Client: A glutamate on a helix, ringed by nanobody loops, marks this site on ribosome hibernation promoting factor from Myxococcia.

The target is: MQVVVTFRHMPKSGALKRYAEEKVAHAISKYFKGGEIEAHVVLWVERFWHIADFTITFKGMTAKVEERSEDMYSSIDLAMDKLERQLRRYKEKIRDHKSAPARDVAPMPTTE

The starting nanobody is: QVQLQESGGGLVQPGGSLRLSCAASGSILPIAVAGWYRQVPGKERELVATIDSAGRTDFADSARGRFTISRGNAKNTVYLQMNNLKPEDTAVYYCWSFFRGPTLTLTWGQGTQVTVSS

Predicted structure:
């Protein structure tokens, strides 16, 4: 898994970089055992807002989330909550296709 | 090329304790984030606990207050202390780790059986 962290309008922080990387890794580990995964993270400050933007690419799919608060660690945590909801929905779709194509369990009345 | 090996599983009575260990071999890379999953046959895996490089932990609700996760920094080893075990804790426990190299590399262990007999 490759993670690129970009800081805009704020000083670079090794601690924030590691936190963002490890939070993405934690979220990914819940839903996938492996595969090619790329993450782009943009951390930036606008006045008192600390904004965390995550773009995750896996298996040709893209998940994008952004959150803000007055603390960057909190913004990263909030963004991860959104990311996990998206990943959960993706895993549920994959499971439905594997167990039995739900759309193919009953005959389709027309082509789709 | 890193491998993870779990140990410390076994049979225990309800209310008992077990300590699982997860040892890394074949790498000197530091652990960025690691954790434990468990799986009952026929069910989906459940995240049990995680620990990051700063020592921050997180737990599933079913484990919170009964389990502790820690890491041995010098040995690239992760521990899961399980106390007050219940029959519903019976599962195969898998460790996993992301190792910090040029990329984050996810590795899974082979699993260790924990059985809590009623």
């Amino acid at each position: 898994m490759q993670v690129v962290v970009t800081f805009r309008h704020m000083p670079k922080s090794g601690a924030l970089k590691r936190y963002a990387e490890e939070k993405v890794a934690h979220a990914i580990s819940k839903y996938f055992k492996g595969g090619e995964i790329e993450a782009h993270v943009v951390l930036w400050v606008e006045r008192f807002w600390h904004i965390a933007d995550f773009t995750i690419t896996f298996k040709g799919m893209t998940a994008k989330v952004e959150e803000r608060s007055e603390d960057m660690y909190s913004s990263i945590d909030l963004a991860m909550d959104k990311l996990e909801r998206q990943l959960r929905r993706y895993k549920e779709k994959i499971r439905d296709h594997k167990s039995a194509p739900a759309r193919d369990v009953a005959p389709m009345p027309t082509t789709e | 090329q890193v491998q993870l090996q779990e140990s410390g599983g076994g049979l225990v009575q309800p209310g008992g304790s077990l300590r699982l260990s997860c040892a890394a071999s074949g790498s000197i890379l530091p652990i960025a984030v690691a954790g434990w999953y468990r799986q009952v046959p026929g069910k989906e895996r459940e995240l049990v606990a995680t620990i990051d490089s700063a020592g921050r932990t997180d737990f599933a609700d079913s484990a919170r207050g009964r389990f502790t996760i820690s890491r041995g920094n010098a040995k690239n080893t992760v521990y899961l202390q399980m106390n007050n075990l219940k029959p519903e804790d019976t599962a195969v426990y898998y460790c996993w780790s992301f190792f910090r190299g040029p990329t984050l590399t996810l590795t899974w262990g082979q699993g260790t059986q924990v059985t809590v007999s009623s």

How do they meet?

Consultant: That glutamate is the target's E22, numbering each chain sequentially rather than by an antibody scheme. The binder's A32, V33, S53 and R100 all contact it. CDR3 also reaches the strand at the target's N-terminus, while the framework meets the target's K30 and K33. All the structures and changes in binding here are computed, not measured.

Client: What does L29G, in the binder's CDR1, do?

Consultant: It ranks lower than the start. Neither leucine nor glycine keeps a contact with the target, so the interface offers no explanation. Glycine may make the loop too flexible.

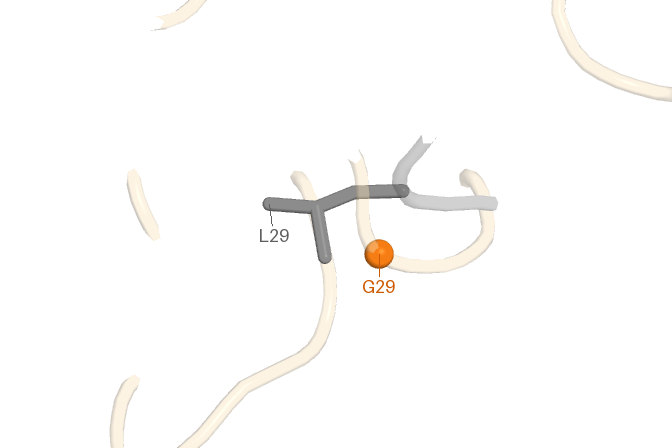
L29G has no target residue near enough to draw; close-ups show the old side chain gray, the new one orange and target residues blue. Here and below, any dashes link polar atoms that lie close in one sampled model; only those that persist from model to model count as bonds in the text.

Client: And T50A/L106N, in CDR2 and CDR3?

Consultant: That variant is predicted to bind far worse. T50 hydrogen-bonds to the target's H26, and L106 rests against its K33. Alanine drops the hydroxyl and asparagine makes a nonpolar position polar, but the variant cannot be placed reliably, and either swap could be responsible.

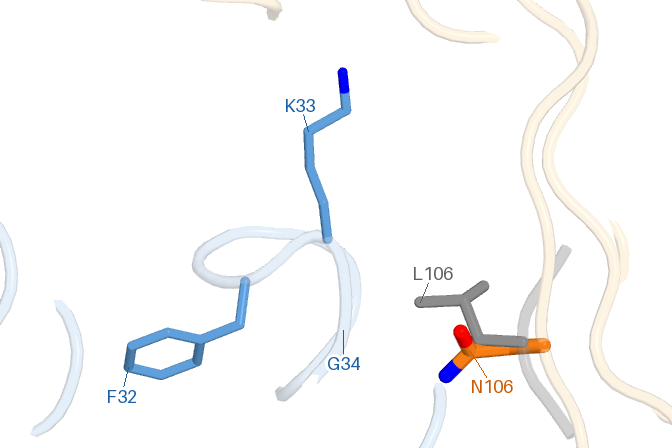
L106N is overlaid on the earlier pose, beside the target's F32, K33 and G34.

Client: What about L104P in CDR3?

Consultant: It ranks far lower. L104 lies against the target's M1 and E21 and shares a backbone hydrogen bond with M1. Proline lacks an amide hydrogen and restricts the backbone, so it may break that pairing, though there is no dependable structure to check.

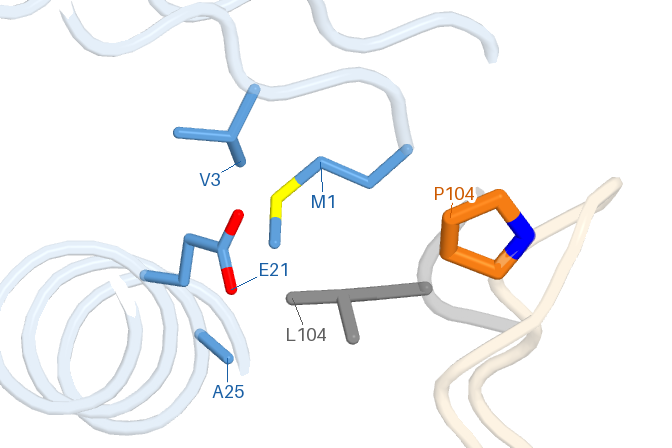
L104P is superimposed on the earlier pose, with the target's M1, V3, E21 and A25.

Client: How does R100A/L104F, both in CDR3, fare?

Consultant: It is expected to reduce affinity sharply, and its placement is uncertain. R100 forms salt bridges with the target's E21 and E22, which alanine cannot do. Phenylalanine also adds bulk where L104 meets the target's M1. The two effects cannot be separated here.

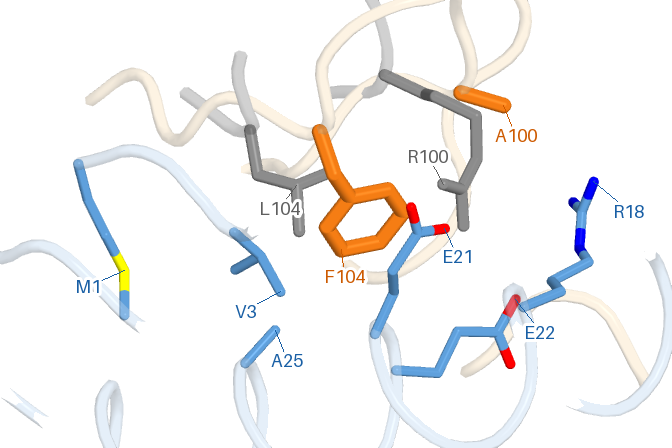
R100A/L104F appears with target residues including M1, R18, E21 and E22.

Client: And D58S in CDR2 with P102A in CDR3?

Consultant: D58S/P102A ranks higher and becomes the best design so far. D58 only grazes the target's H26, and S58, P102 and A102 make no lasting contact. The binder's L106 even loses its contact with the target's K33, so contacts don't explain the gain. Shedding a negative charge or relaxing the loop might help, but neither swap is isolated.

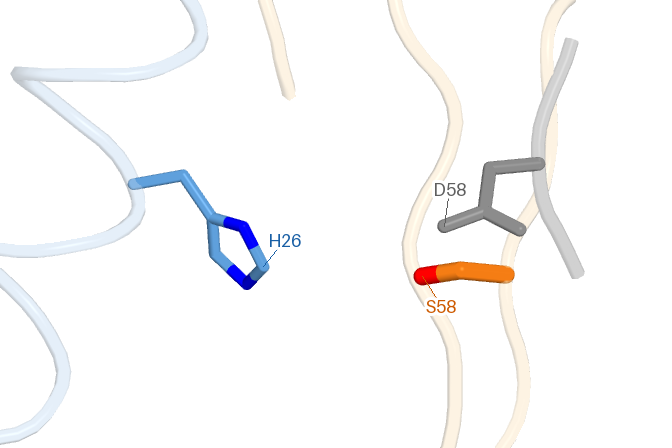
D58S is shown near the target's H26.

Client: Building on that, what does F98M/L104P in CDR3 do?

Consultant: It is far inferior by the score. F98 sits against the target's M1, A25 and S29, and methionine trades its flat ring for a flexible chain. No trustworthy pose emerges. L104P was already very costly alone, so this says little about methionine.

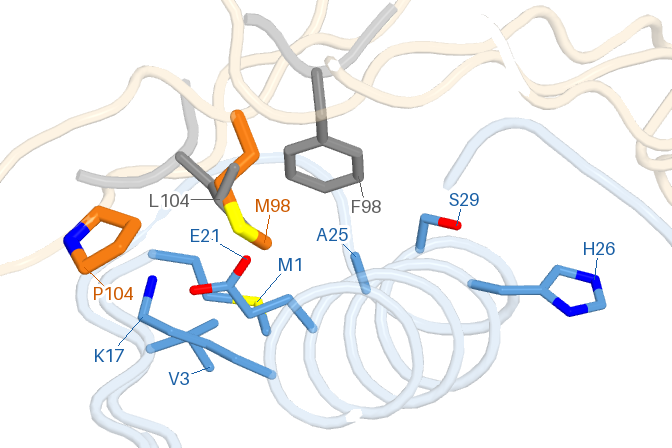
F98M/L104P is drawn with target residues including M1, E21, A25 and S29.

Client: What about V33T/F98Y, in CDR1 and CDR3?

Consultant: Predicted binding is far worse. T33 still touches the target's E22, as valine does. Y98 stays on the target's A25 and hydrogen-bonds to its backbone, but gives up M1 and S29. Both swaps add a hydroxyl, which can be costly to bury, and either could cause the drop.

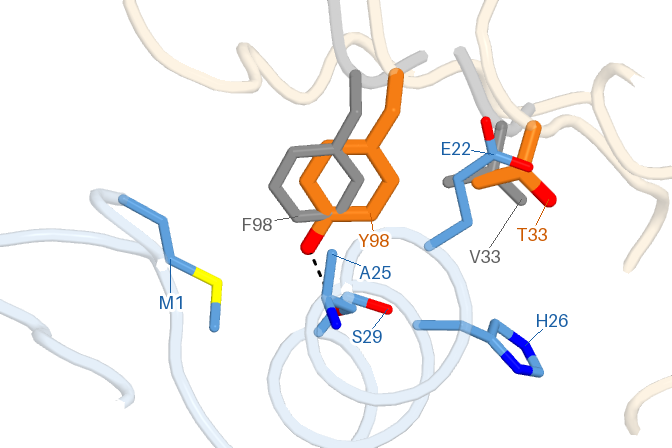
V33T/F98Y appears with the target's M1, E22, A25, H26 and S29.

Client: How does A54G in CDR2 compare?

Consultant: It ranks below the best design so far. Neither residue has a stable target contact to account for that. Glycine might loosen the turn carrying the binder's S53, which hydrogen-bonds to the target's E22.

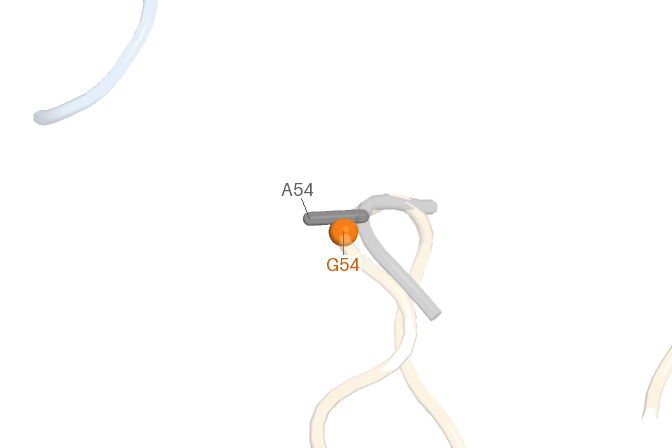
A54G is shown with no target residue in drawing range.

Client: And W96Y, at the base of CDR3?

Consultant: That swap is expected to reduce affinity. Tryptophan leans on the target's H26, whereas tyrosine only brushes H26 and S29. Elsewhere, the binder's E44 gains a salt bridge to the target's K91, and its L47 reaches H26, but these apparently do not make up for the smaller ring.

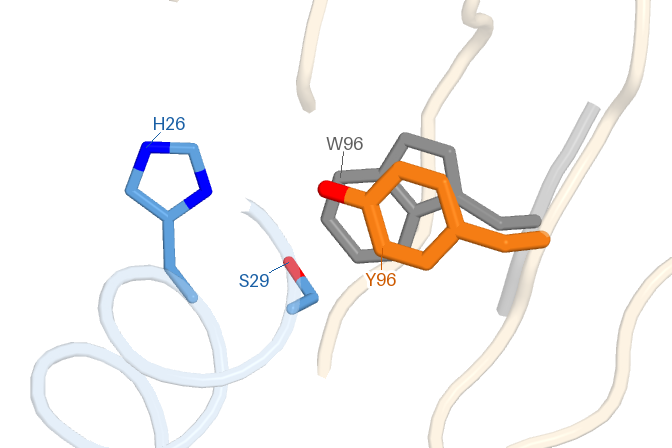
W96Y is drawn beside the target's H26 and S29.

Client: What happens with F99L in CDR3?

Consultant: It is predicted to bind better, and joins D58S/P102A in the best design so far. Neither side chain has a persistent target contact, so the cause is unclear. Leucine may help the loop position its neighbours, F98 and R100.

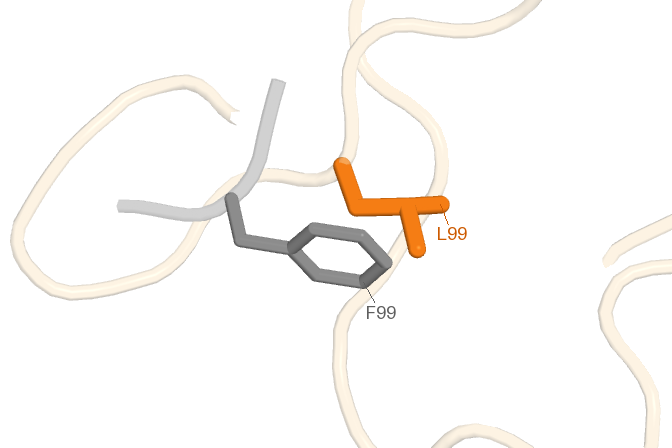
F99L is shown with no target residue close enough to include.

Client: From there, what does L104F do alone?

Consultant: It ranks far lower. Phenylalanine keeps the backbone bond to the target's M1 and the contact with its E21, and adds V3. But the binder shifts: its Y37 and L47 gain contacts around the target's K30, while its T103 loses M1. The ring seems to fit only by displacing the binder, so added contacts need not mean a better design.

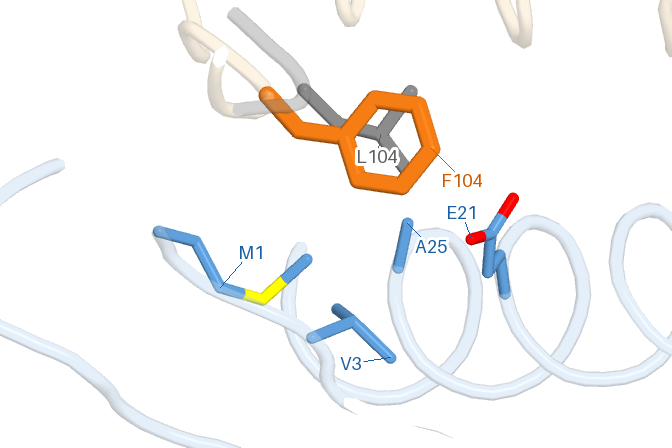
L104F appears among the target's M1, V3, E21 and A25.

Client: And A32L/L106I, in CDR1 and CDR3?

Consultant: By the score it is much inferior, and it has no reliable placement. A32 sits against the target's E22, while L106 just skims its S29. Leucine may crowd the glutamate, although isoleucine's branching could also disturb CDR3.

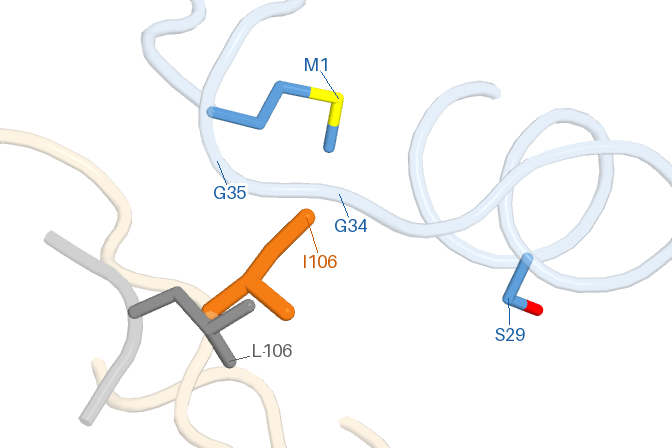
L106I is drawn with the target's M1, S29, G34 and G35.

Client: How about W96S/F98I in CDR3?

Consultant: A large loss of affinity is expected. W96 covers the target's H26, and F98 its A25 and S29. Removing both rings probably strips much of the packing from this stretch of helix, though the new arrangement is too uncertain to read.

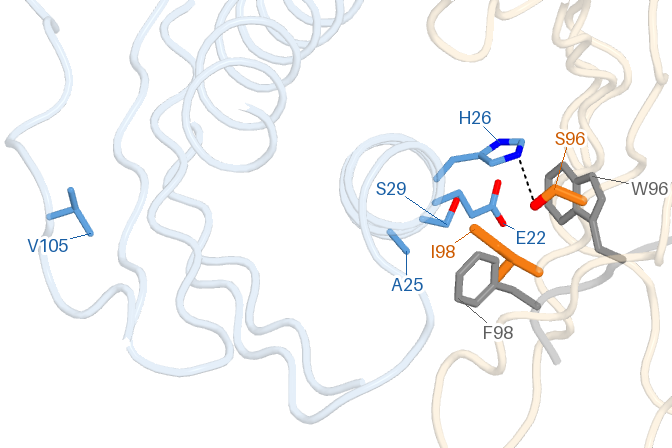
W96S/F98I appears with target residues including A25, H26 and S29.

Client: What if the pair is A32K/W96S?

Consultant: That also ranks far lower, with no credible pose. Lysine might seem to complement the target's E22, but it is much longer than the alanine lying there, and serine cannot match tryptophan's coverage of the target's H26. Neither swap can be blamed alone.

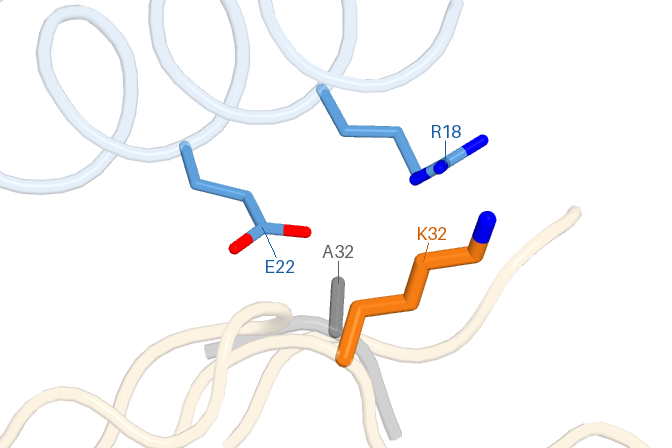
A32K is overlaid on the earlier pose, near the target's R18 and E22.

Client: And D52H/F98D, in CDR2 and CDR3?

Consultant: It is predicted to bind much worse. D52 lies near the target's E22, so histidine could relieve repulsion. Aspartate at 98, however, puts a charge where a ring meets the target's A25 and S29, which may outweigh any relief. Without a firm pose or a single swap, D52H remains an open question.

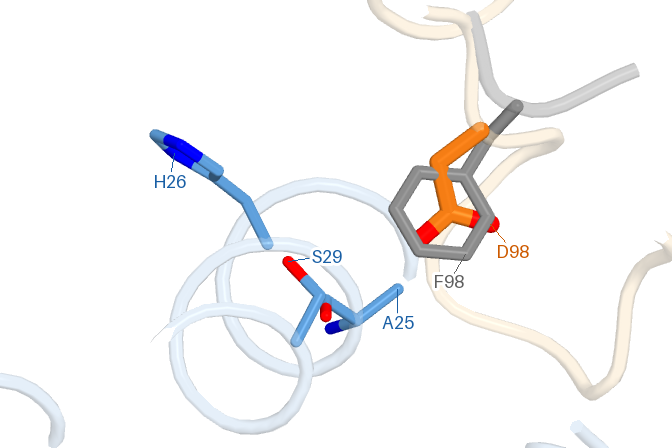
F98D is superimposed on the earlier pose, with the target's A25, H26 and S29.

Client: What does V33T/L104M do?

Consultant: It ranks far below the best design so far. T33 stays on the target's E22. M104 keeps the backbone bond to the target's M1, but its side chain meets E22 instead of E21, and the binder moves. Either the added polarity at 33 or the altered shape at 104 could matter.

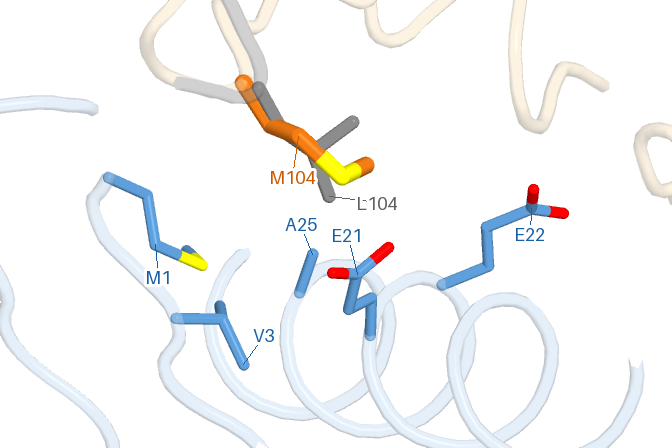
L104M is shown with the target's M1, V3, E21, E22 and A25.

Client: And V33E in CDR1?

Consultant: It is expected to reduce affinity greatly. Valine lies directly against the target's E22, so glutamate would probably bring two negative charges together. That is an inference, since the variant has no convincing placement.

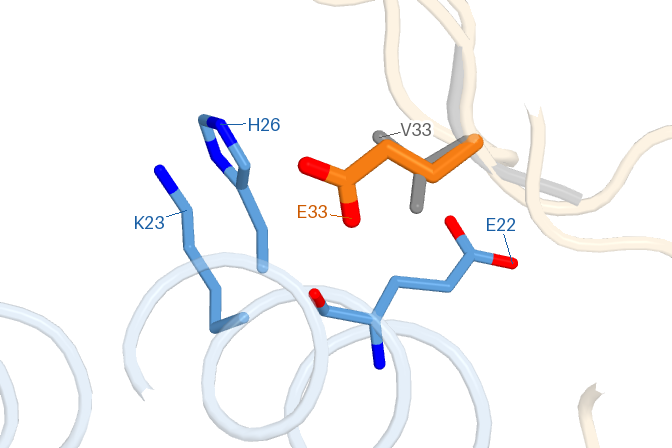
V33E is overlaid on the earlier pose, beside the target's E22, K23 and H26.

Client: What about V33A?

Consultant: It too is far inferior by the score, and its pose is unresolved. Alanine adds no charge but shortens the side chain touching the target's E22. Taken with V33E, this suggests that valine's branched, nonpolar shape matters even beside a charged partner.

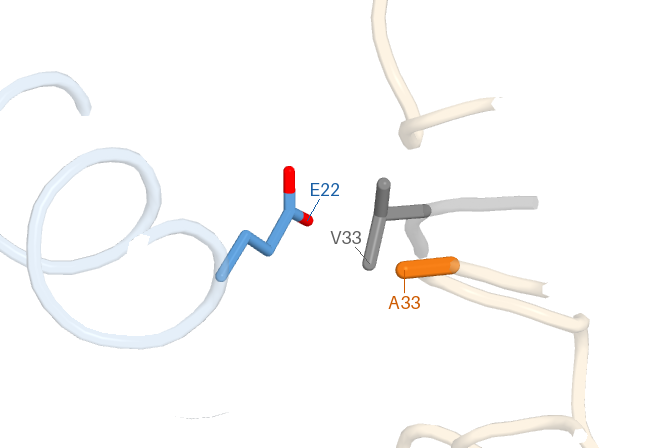
V33A is drawn next to the target's E22.

Client: Which design is best overall?

Consultant: D58S/F99L/P102A, with this sequence: QVQLQESGGGLVQPGGSLRLSCAASGSILPIAVAGWYRQVPGKERELVATIDSAGRTSFADSARGRFTISRGNAKNTVYLQMNNLKPEDTAVYYCWSFLRGATLTLTWGQGTQVTVSS

It ranks far higher than the start, and its predicted interface is moderately confident. None of its new side chains keeps a contact with the target, so their benefit is presumably indirect.

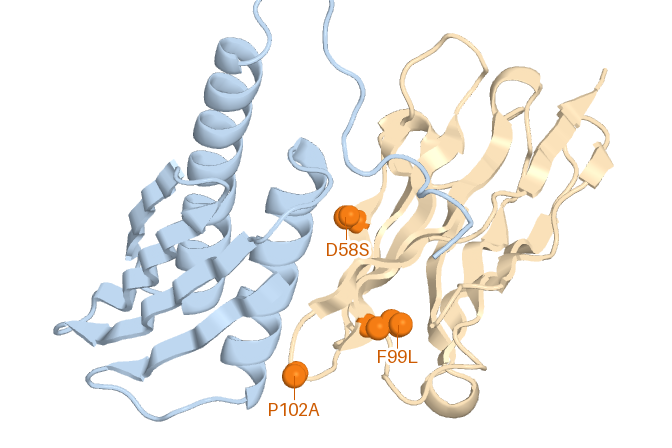
The whole final complex shows the target pale blue, the binder pale orange and the side chains changed by D58S/F99L/P102A as orange spheres.

Client: So what does this target want from a binder?

Consultant: Around the target's E22, the predictions favor keeping the binder's small A32, nonpolar V33 and hydrogen-bonding S53, with a positive R100 bridging to E21 and E22. Further along the helix, they favor the binder's T50 and broad W96 ring on the target's H26, and its aromatic F98 over A25 and S29. At binder position 104 they favor leucine, with its backbone paired to the target's M1. Single swaps support V33, W96 and L104 directly; the rest rely on contacts or paired swaps.

They disfavor shrinking V33 or making it acidic, a smaller ring at 96, proline or phenylalanine at 104, and glycine at 29 or 54. Overall, they favor preserving the contacting side chains and adjusting the loop positions beside them.